# Fitting a Helical Minibinder to an Alba-like Domain

A surface that mixes oily side chains with charged ones poses an awkward problem: a binder must cover the former without stranding the latter. The target here, an Alba-like domain-containing DNA/RNA-binding protein from Ogataea, offered leucines and isoleucines interspersed with lysine, arginine and glutamate.

Target sequence: MDEAVLKHLQRVPNLEQVVVRKNDGIKEKLDVLLSKCEQTPANIVLMAENEGIQKLLTIVEIMKRKHPTHQQFNKLTYREKSREASGPQDELRLQKPIKMPILYIYLHIGTDDSKTIDMDELKSQLADADWSCQSSSN

Starting binder, with 72 residues in three helices: GDDEQLELIEENADAYVEIVGKNVSPKKRKKLLKKVKKFLKKIQKLLSKPELTEEEAEKLAGEIEKFMKELQ

A script chose the swaps, applying each set to the best design so far, called the template. All structures and binding outcomes were computed, not measured.

## The third helix against the target's helix and sheet

When A61S, I64P and M68L were introduced, the predicted complex was far weaker. Binder Ile64 had rested on target Leu57 and Leu76, and Met68 on Leu57 and Asn74. In a shifted pose, Ser61 met target Asn74, Pro64 met Glu61, and Leu68 only grazed the surface. Proline disrupts helices, making it the likeliest culprit.

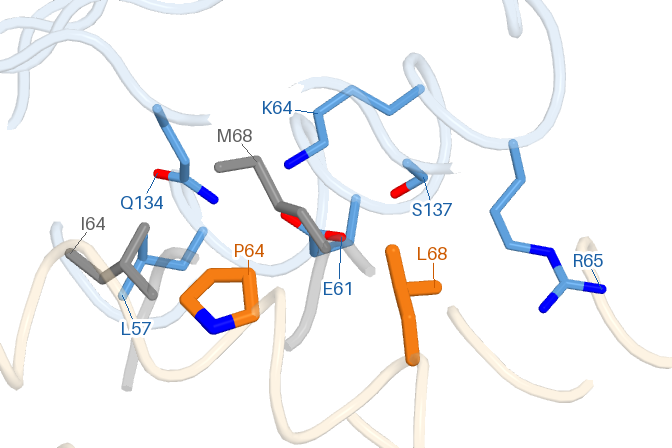
I64P and M68L near target Leu57, Glu61 and Arg65, with the old binder laid onto the new pose (old side chains gray, new orange, target residues blue). Throughout, dashed lines are the polar contacts of just the one model drawn; a bond that most other predictions lack is treated as absent in the text.

Predicted affinity after A57V, I64R and M68R fell sharply, and no reliable pose emerged. Binder Ala57 had nestled against target Tyr78, hydrogen-bonding through its backbone. Valine may have crowded that spot, while the arginines put charge where hydrophobic side chains had covered target Leu57.

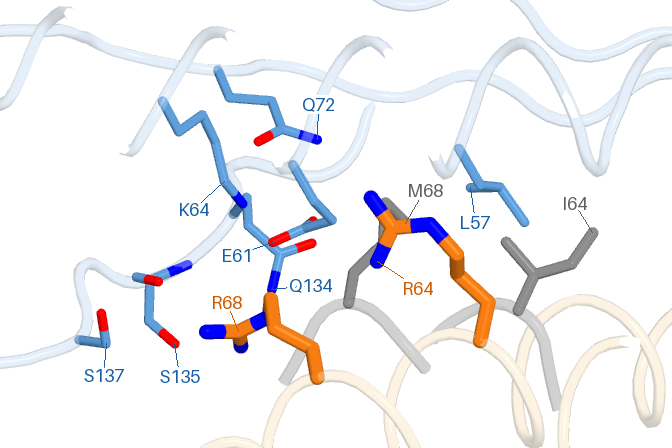
I64R and M68R laid onto the template's pose, near target Leu57, Glu61 and Lys64.

## The second helix and its neighbors

The modelled interface after I9V and Q44M was plausibly more stable, and this design became the template. Binder position 9 brushed target Gln54 before and after. Met44 traded glutamine's hydrogen bonds to target Glu51 and Gln54 for packing against them, and binder Leu40 gained a backbone hydrogen bond to Gln54. Flexible methionine may have suited the carbon stems of those polar residues, though neither swap was tested alone.

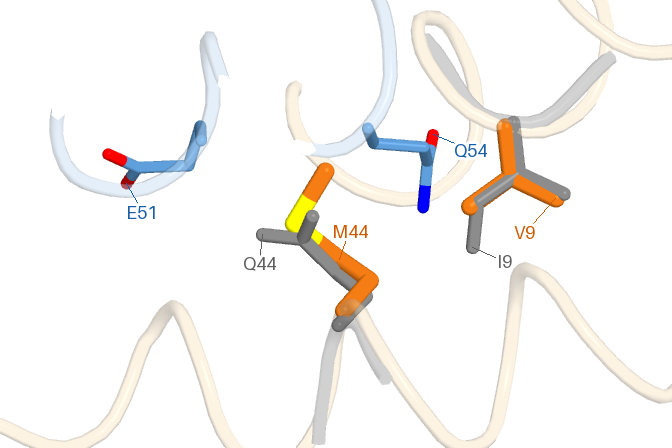
Q44M and I9V beside target Glu51 and Gln54.

With L32I and E51S, the complex was predicted to be weaker. Binder position 32 had no lasting target contact in either form, while loop position 51 moved from target Pro97 to Ile98. These contacts did not explain the decline.

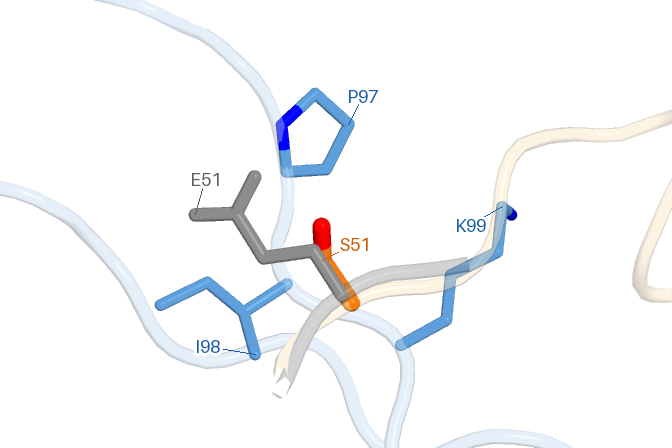
E51S beside target Pro97, Ile98 and Lys99.

Computed affinity after S48Q and M68Y was greatly reduced. Binder Gln48 lost serine's faint contact with target Glu51. Tyr68 kept methionine's partners, target Leu57 and Glu61, and added Val60, Gln72 and Gln134, but binder Met44 left target Glu51. The ring may have won local contact at the expense of the overall fit.

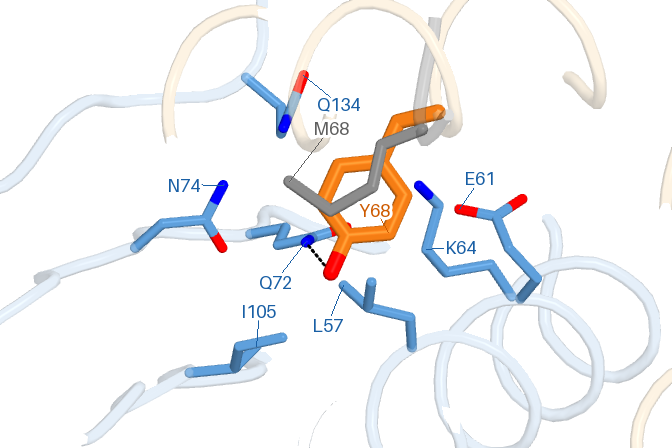
M68Y among target Leu57, Glu61, Gln72 and Gln134.

After L40A and L47Q, the predicted interface was much less stable, with no dependable pose. Binder Leu40 had lain against target Gln54, and Leu47 against Asn50, Glu51 and Ile53. Shrinking one leucine and making the other polar probably stripped away useful hydrophobic cover.

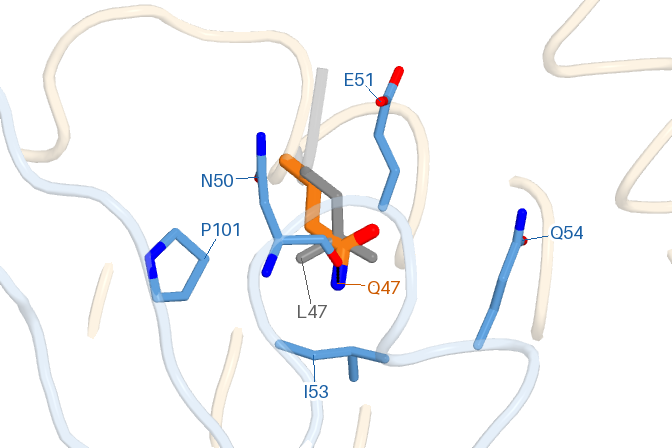
L47Q near target Asn50, Glu51 and Ile53.

## The first helix and the lysine-rich edge

When N12K and E18D were introduced, the modelled complex was far weaker and its geometry uncertain. Binder Asn12 had fitted among target Ile26, Lys55 and Thr58, hydrogen-bonding to Gln54 and Lys55. A lysine there could repel Lys55, while the shorter Asp18 might struggle to keep glutamate's salt bridge to target Lys27.

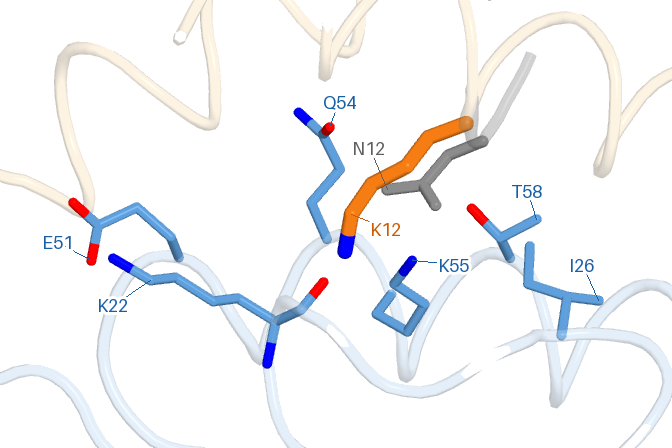
N12K laid onto the template's pose, near target Ile26, Gln54, Lys55 and Thr58.

Expected affinity after N12D, Y16L and E51Q dropped steeply. Binder Asp12 formed a salt bridge with target Lys55, but binder Glu11 lost its own, so the charge pairing merely moved. Leu16 kept target Thr58 and Ile62 without tyrosine's reach to Glu61, and Gln51 shifted from target Pro97 to Ile98. Any of these could have contributed.

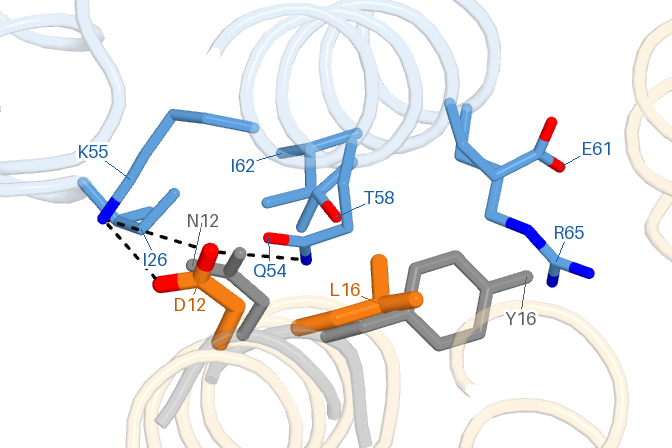
N12D and Y16L near target Lys55, Thr58, Glu61 and Ile62.

The interface after L8E, A15R and M44Y looked far less stable in prediction, and the binder could not be placed reliably. Its Leu8 had leaned on target Lys22, and Ala15 on Ile26. Arginine brought bulk and charge to that hydrophobic contact, and tyrosine may have fitted poorly where Met44 had met target Glu51 and Gln54.

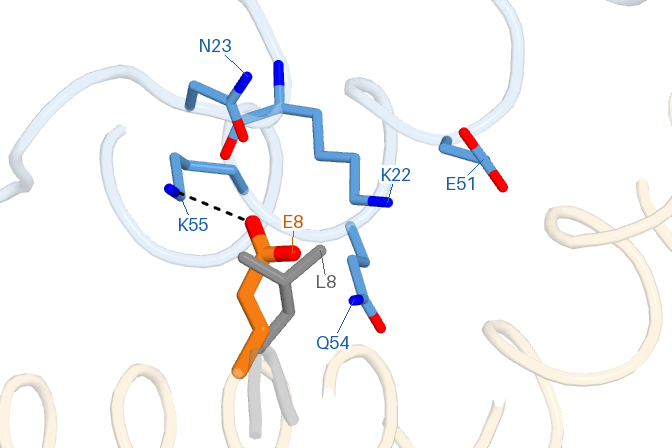
L8E near target Lys22, Asn23 and Lys55.

## Around target Gln54 and the binder's ends

With V9M, M44F and L71F, the predicted complex was much weaker. Binder Met9 pressed more closely on target Gln54, and Phe71 retained leucine's contact with Glu61. Phe44, however, lost target Glu51 and scarcely reached Gln54, while binder Glu11 lost its salt bridge. A rigid ring may have been unable to follow methionine's path.

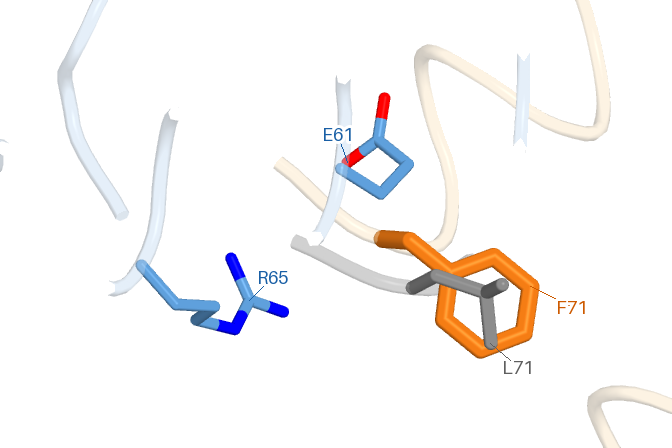
L71F beside target Glu61 and Arg65.

Predicted affinity after T53M and Q72Y was sharply reduced. Binder position 53 stayed clear of the target. Terminal Tyr72 lay against target Arg65, giving up glutamine's hydrogen bond to the backbone of Ser135. That polar link may have helped secure the binder's end, although contacts also changed farther away.

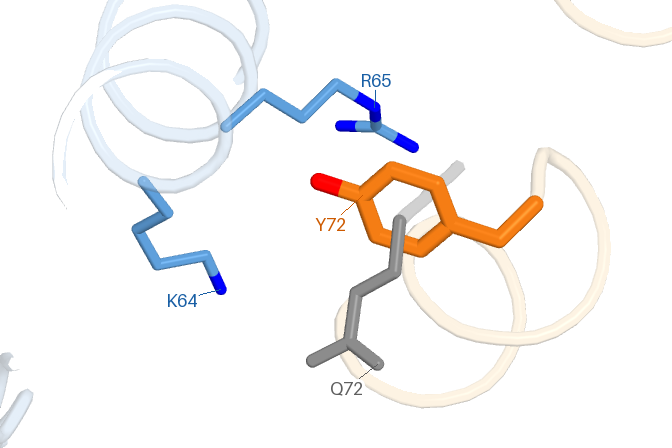
Q72Y near target Lys64 and Arg65, with the old binder laid onto the new pose.

The computed interface after L8F, Y16F and L60F was far less stable, leaving no trustworthy pose. Binder Leu8 and Leu60 had touched target Lys22 and Pro101, where rings may have been too bulky. Position 16 lost its hydroxyl beside target Glu61, but that effect could not be separated out.

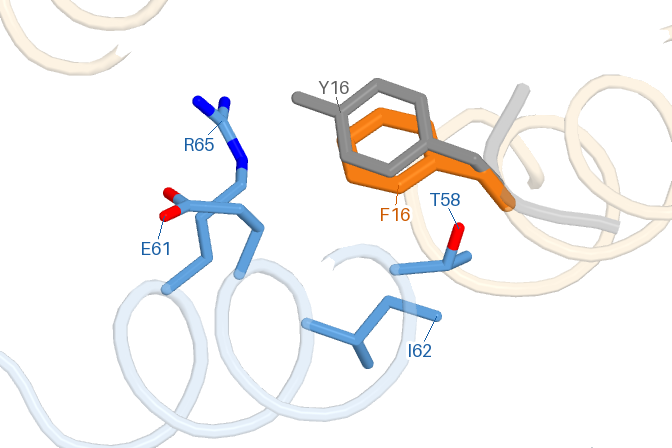
Y16F near target Thr58, Glu61, Ile62 and Arg65.

When L8I and E54Y were introduced, the modelled complex was far weaker. Binder Tyr54 reached target Lys99, whereas glutamate had made no steady contact. Ile8 only skimmed target Lys22, perhaps because its branch near the backbone prevented leucine's snug fit.

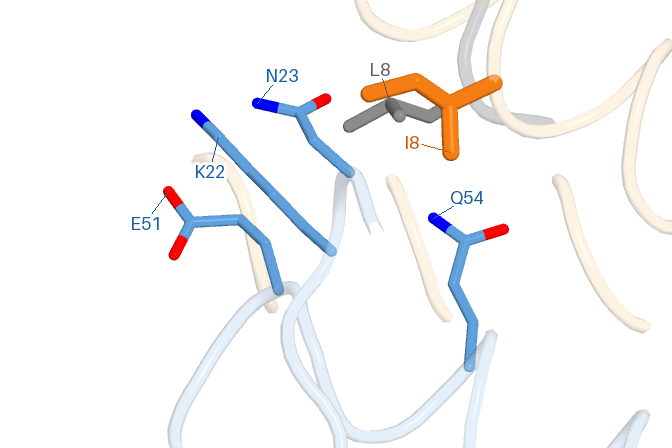
L8I near target Lys22, Asn23 and Gln54.

## The sheet edge and outer loops

Predicted affinity after D14S, F39R and M68Q improved, making this design the template. Binder positions 14 and 39 stayed off the target. Gln68 kept methionine's contact with target Leu57, exchanged Glu61 for Gln134, and hydrogen-bonded to Asn74. A slim stem with a neutral polar tip plausibly suited this boundary, although the other swaps may have helped indirectly. The binder's Asn12 also lost its hydrogen bond to target Lys55, and Leu40 its bond to Gln54, suggesting that neither was essential.

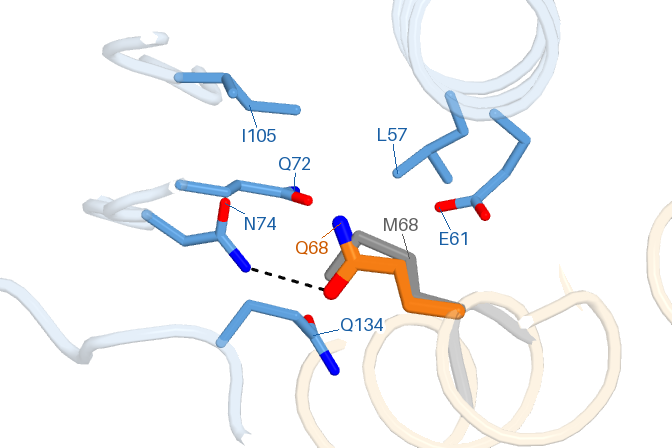
M68Q among target Leu57, Asn74 and Gln134.

The modelled interface after G1S and E51S was plausibly as stable as before, and the template stayed. Binder position 1 remained away from the target, while Ser51 only brushed target Ile98, where glutamate had rested. This hinted that L32I, or the different template, accounted for the earlier decline involving E51S.

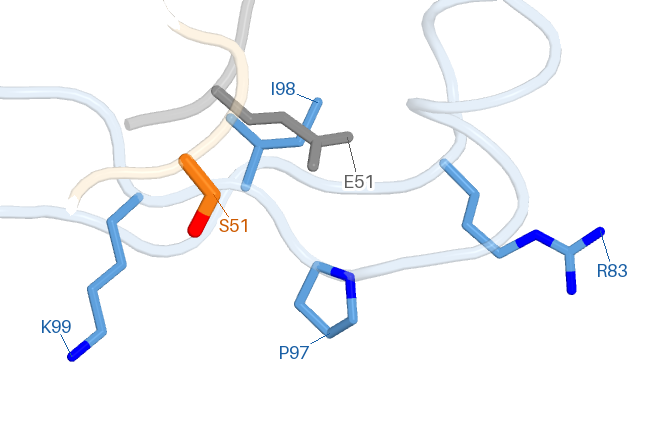
E51S near target Arg83, Pro97 and Ile98.

With E4Y and V9I, the predicted complex was about as tight, so the template was again kept. Unlike the glutamate it replaced, binder Tyr4 engaged target Lys22 and hydrogen-bonded to Asn23. Restored Ile9 grazed target Gln54 just as valine had. The added edge contacts brought no evident net gain.

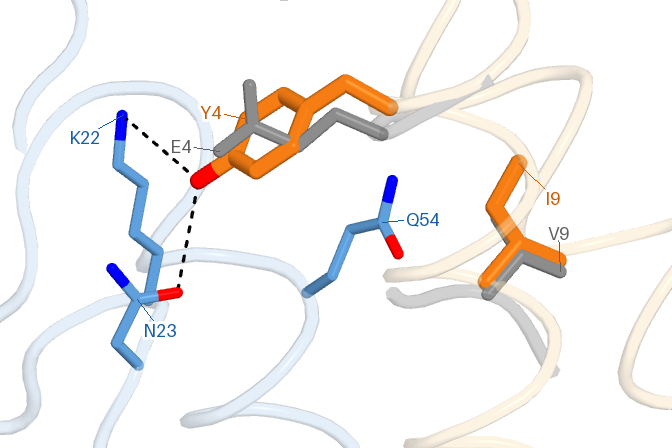
E4Y and V9I near target Lys22, Asn23 and Gln54.

## What this surface favored

The best design carried I9V, D14S, F39R, Q44M and M68Q. Its predicted binding was far better than the starting binder's, and its interface was modelled with confidence.

Final binder: GDDEQLELVEENASAYVEIVGKNVSPKKRKKLLKKVKKRLKKIMKLLSKPELTEEEAEKLAGEIEKFQKELQ

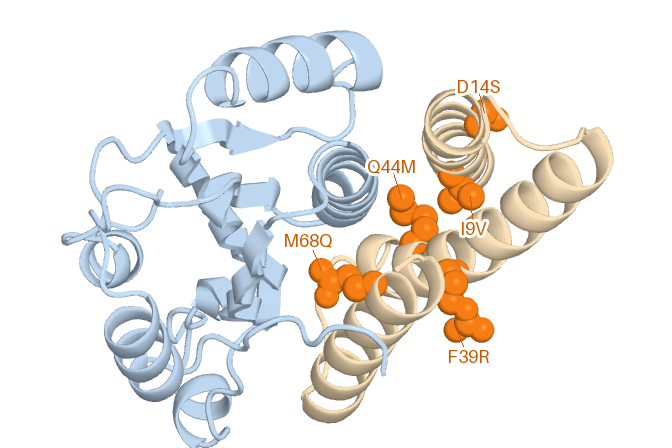
The final complex, with the target pale blue, the binder pale orange, and side chains that differ from the start as orange spheres.

The predictions favored a hydrophobic center: binder Ile64 and Phe67 on target Leu57, Leu47 on Ile53, Leu60 on Pro101, and Ile19 and Val20 on Ile62. Small alanines at binder positions 15 and 57 suited target Ile26 and Tyr78, with Leu8 on target Lys22, Leu40 on Gln54, and Tyr16 across Glu61 and Ile62. Methionine was favored at binder position 44, although it had no steady target contact in the final model.

Around that center, they favored binder glutamates at 11 and 18 facing target Lys55 and Lys27, and neutral amides at 12, 68 and 72 hydrogen-bonding to target Gln54, Asn74 and the backbone of Ser135 and Ser137. Since swaps came in groups, the warnings are inferences. The predictions argued against proline or charge at binder position 64, charge at 12, reshaping Leu8, and bulky rings at 44 or 68.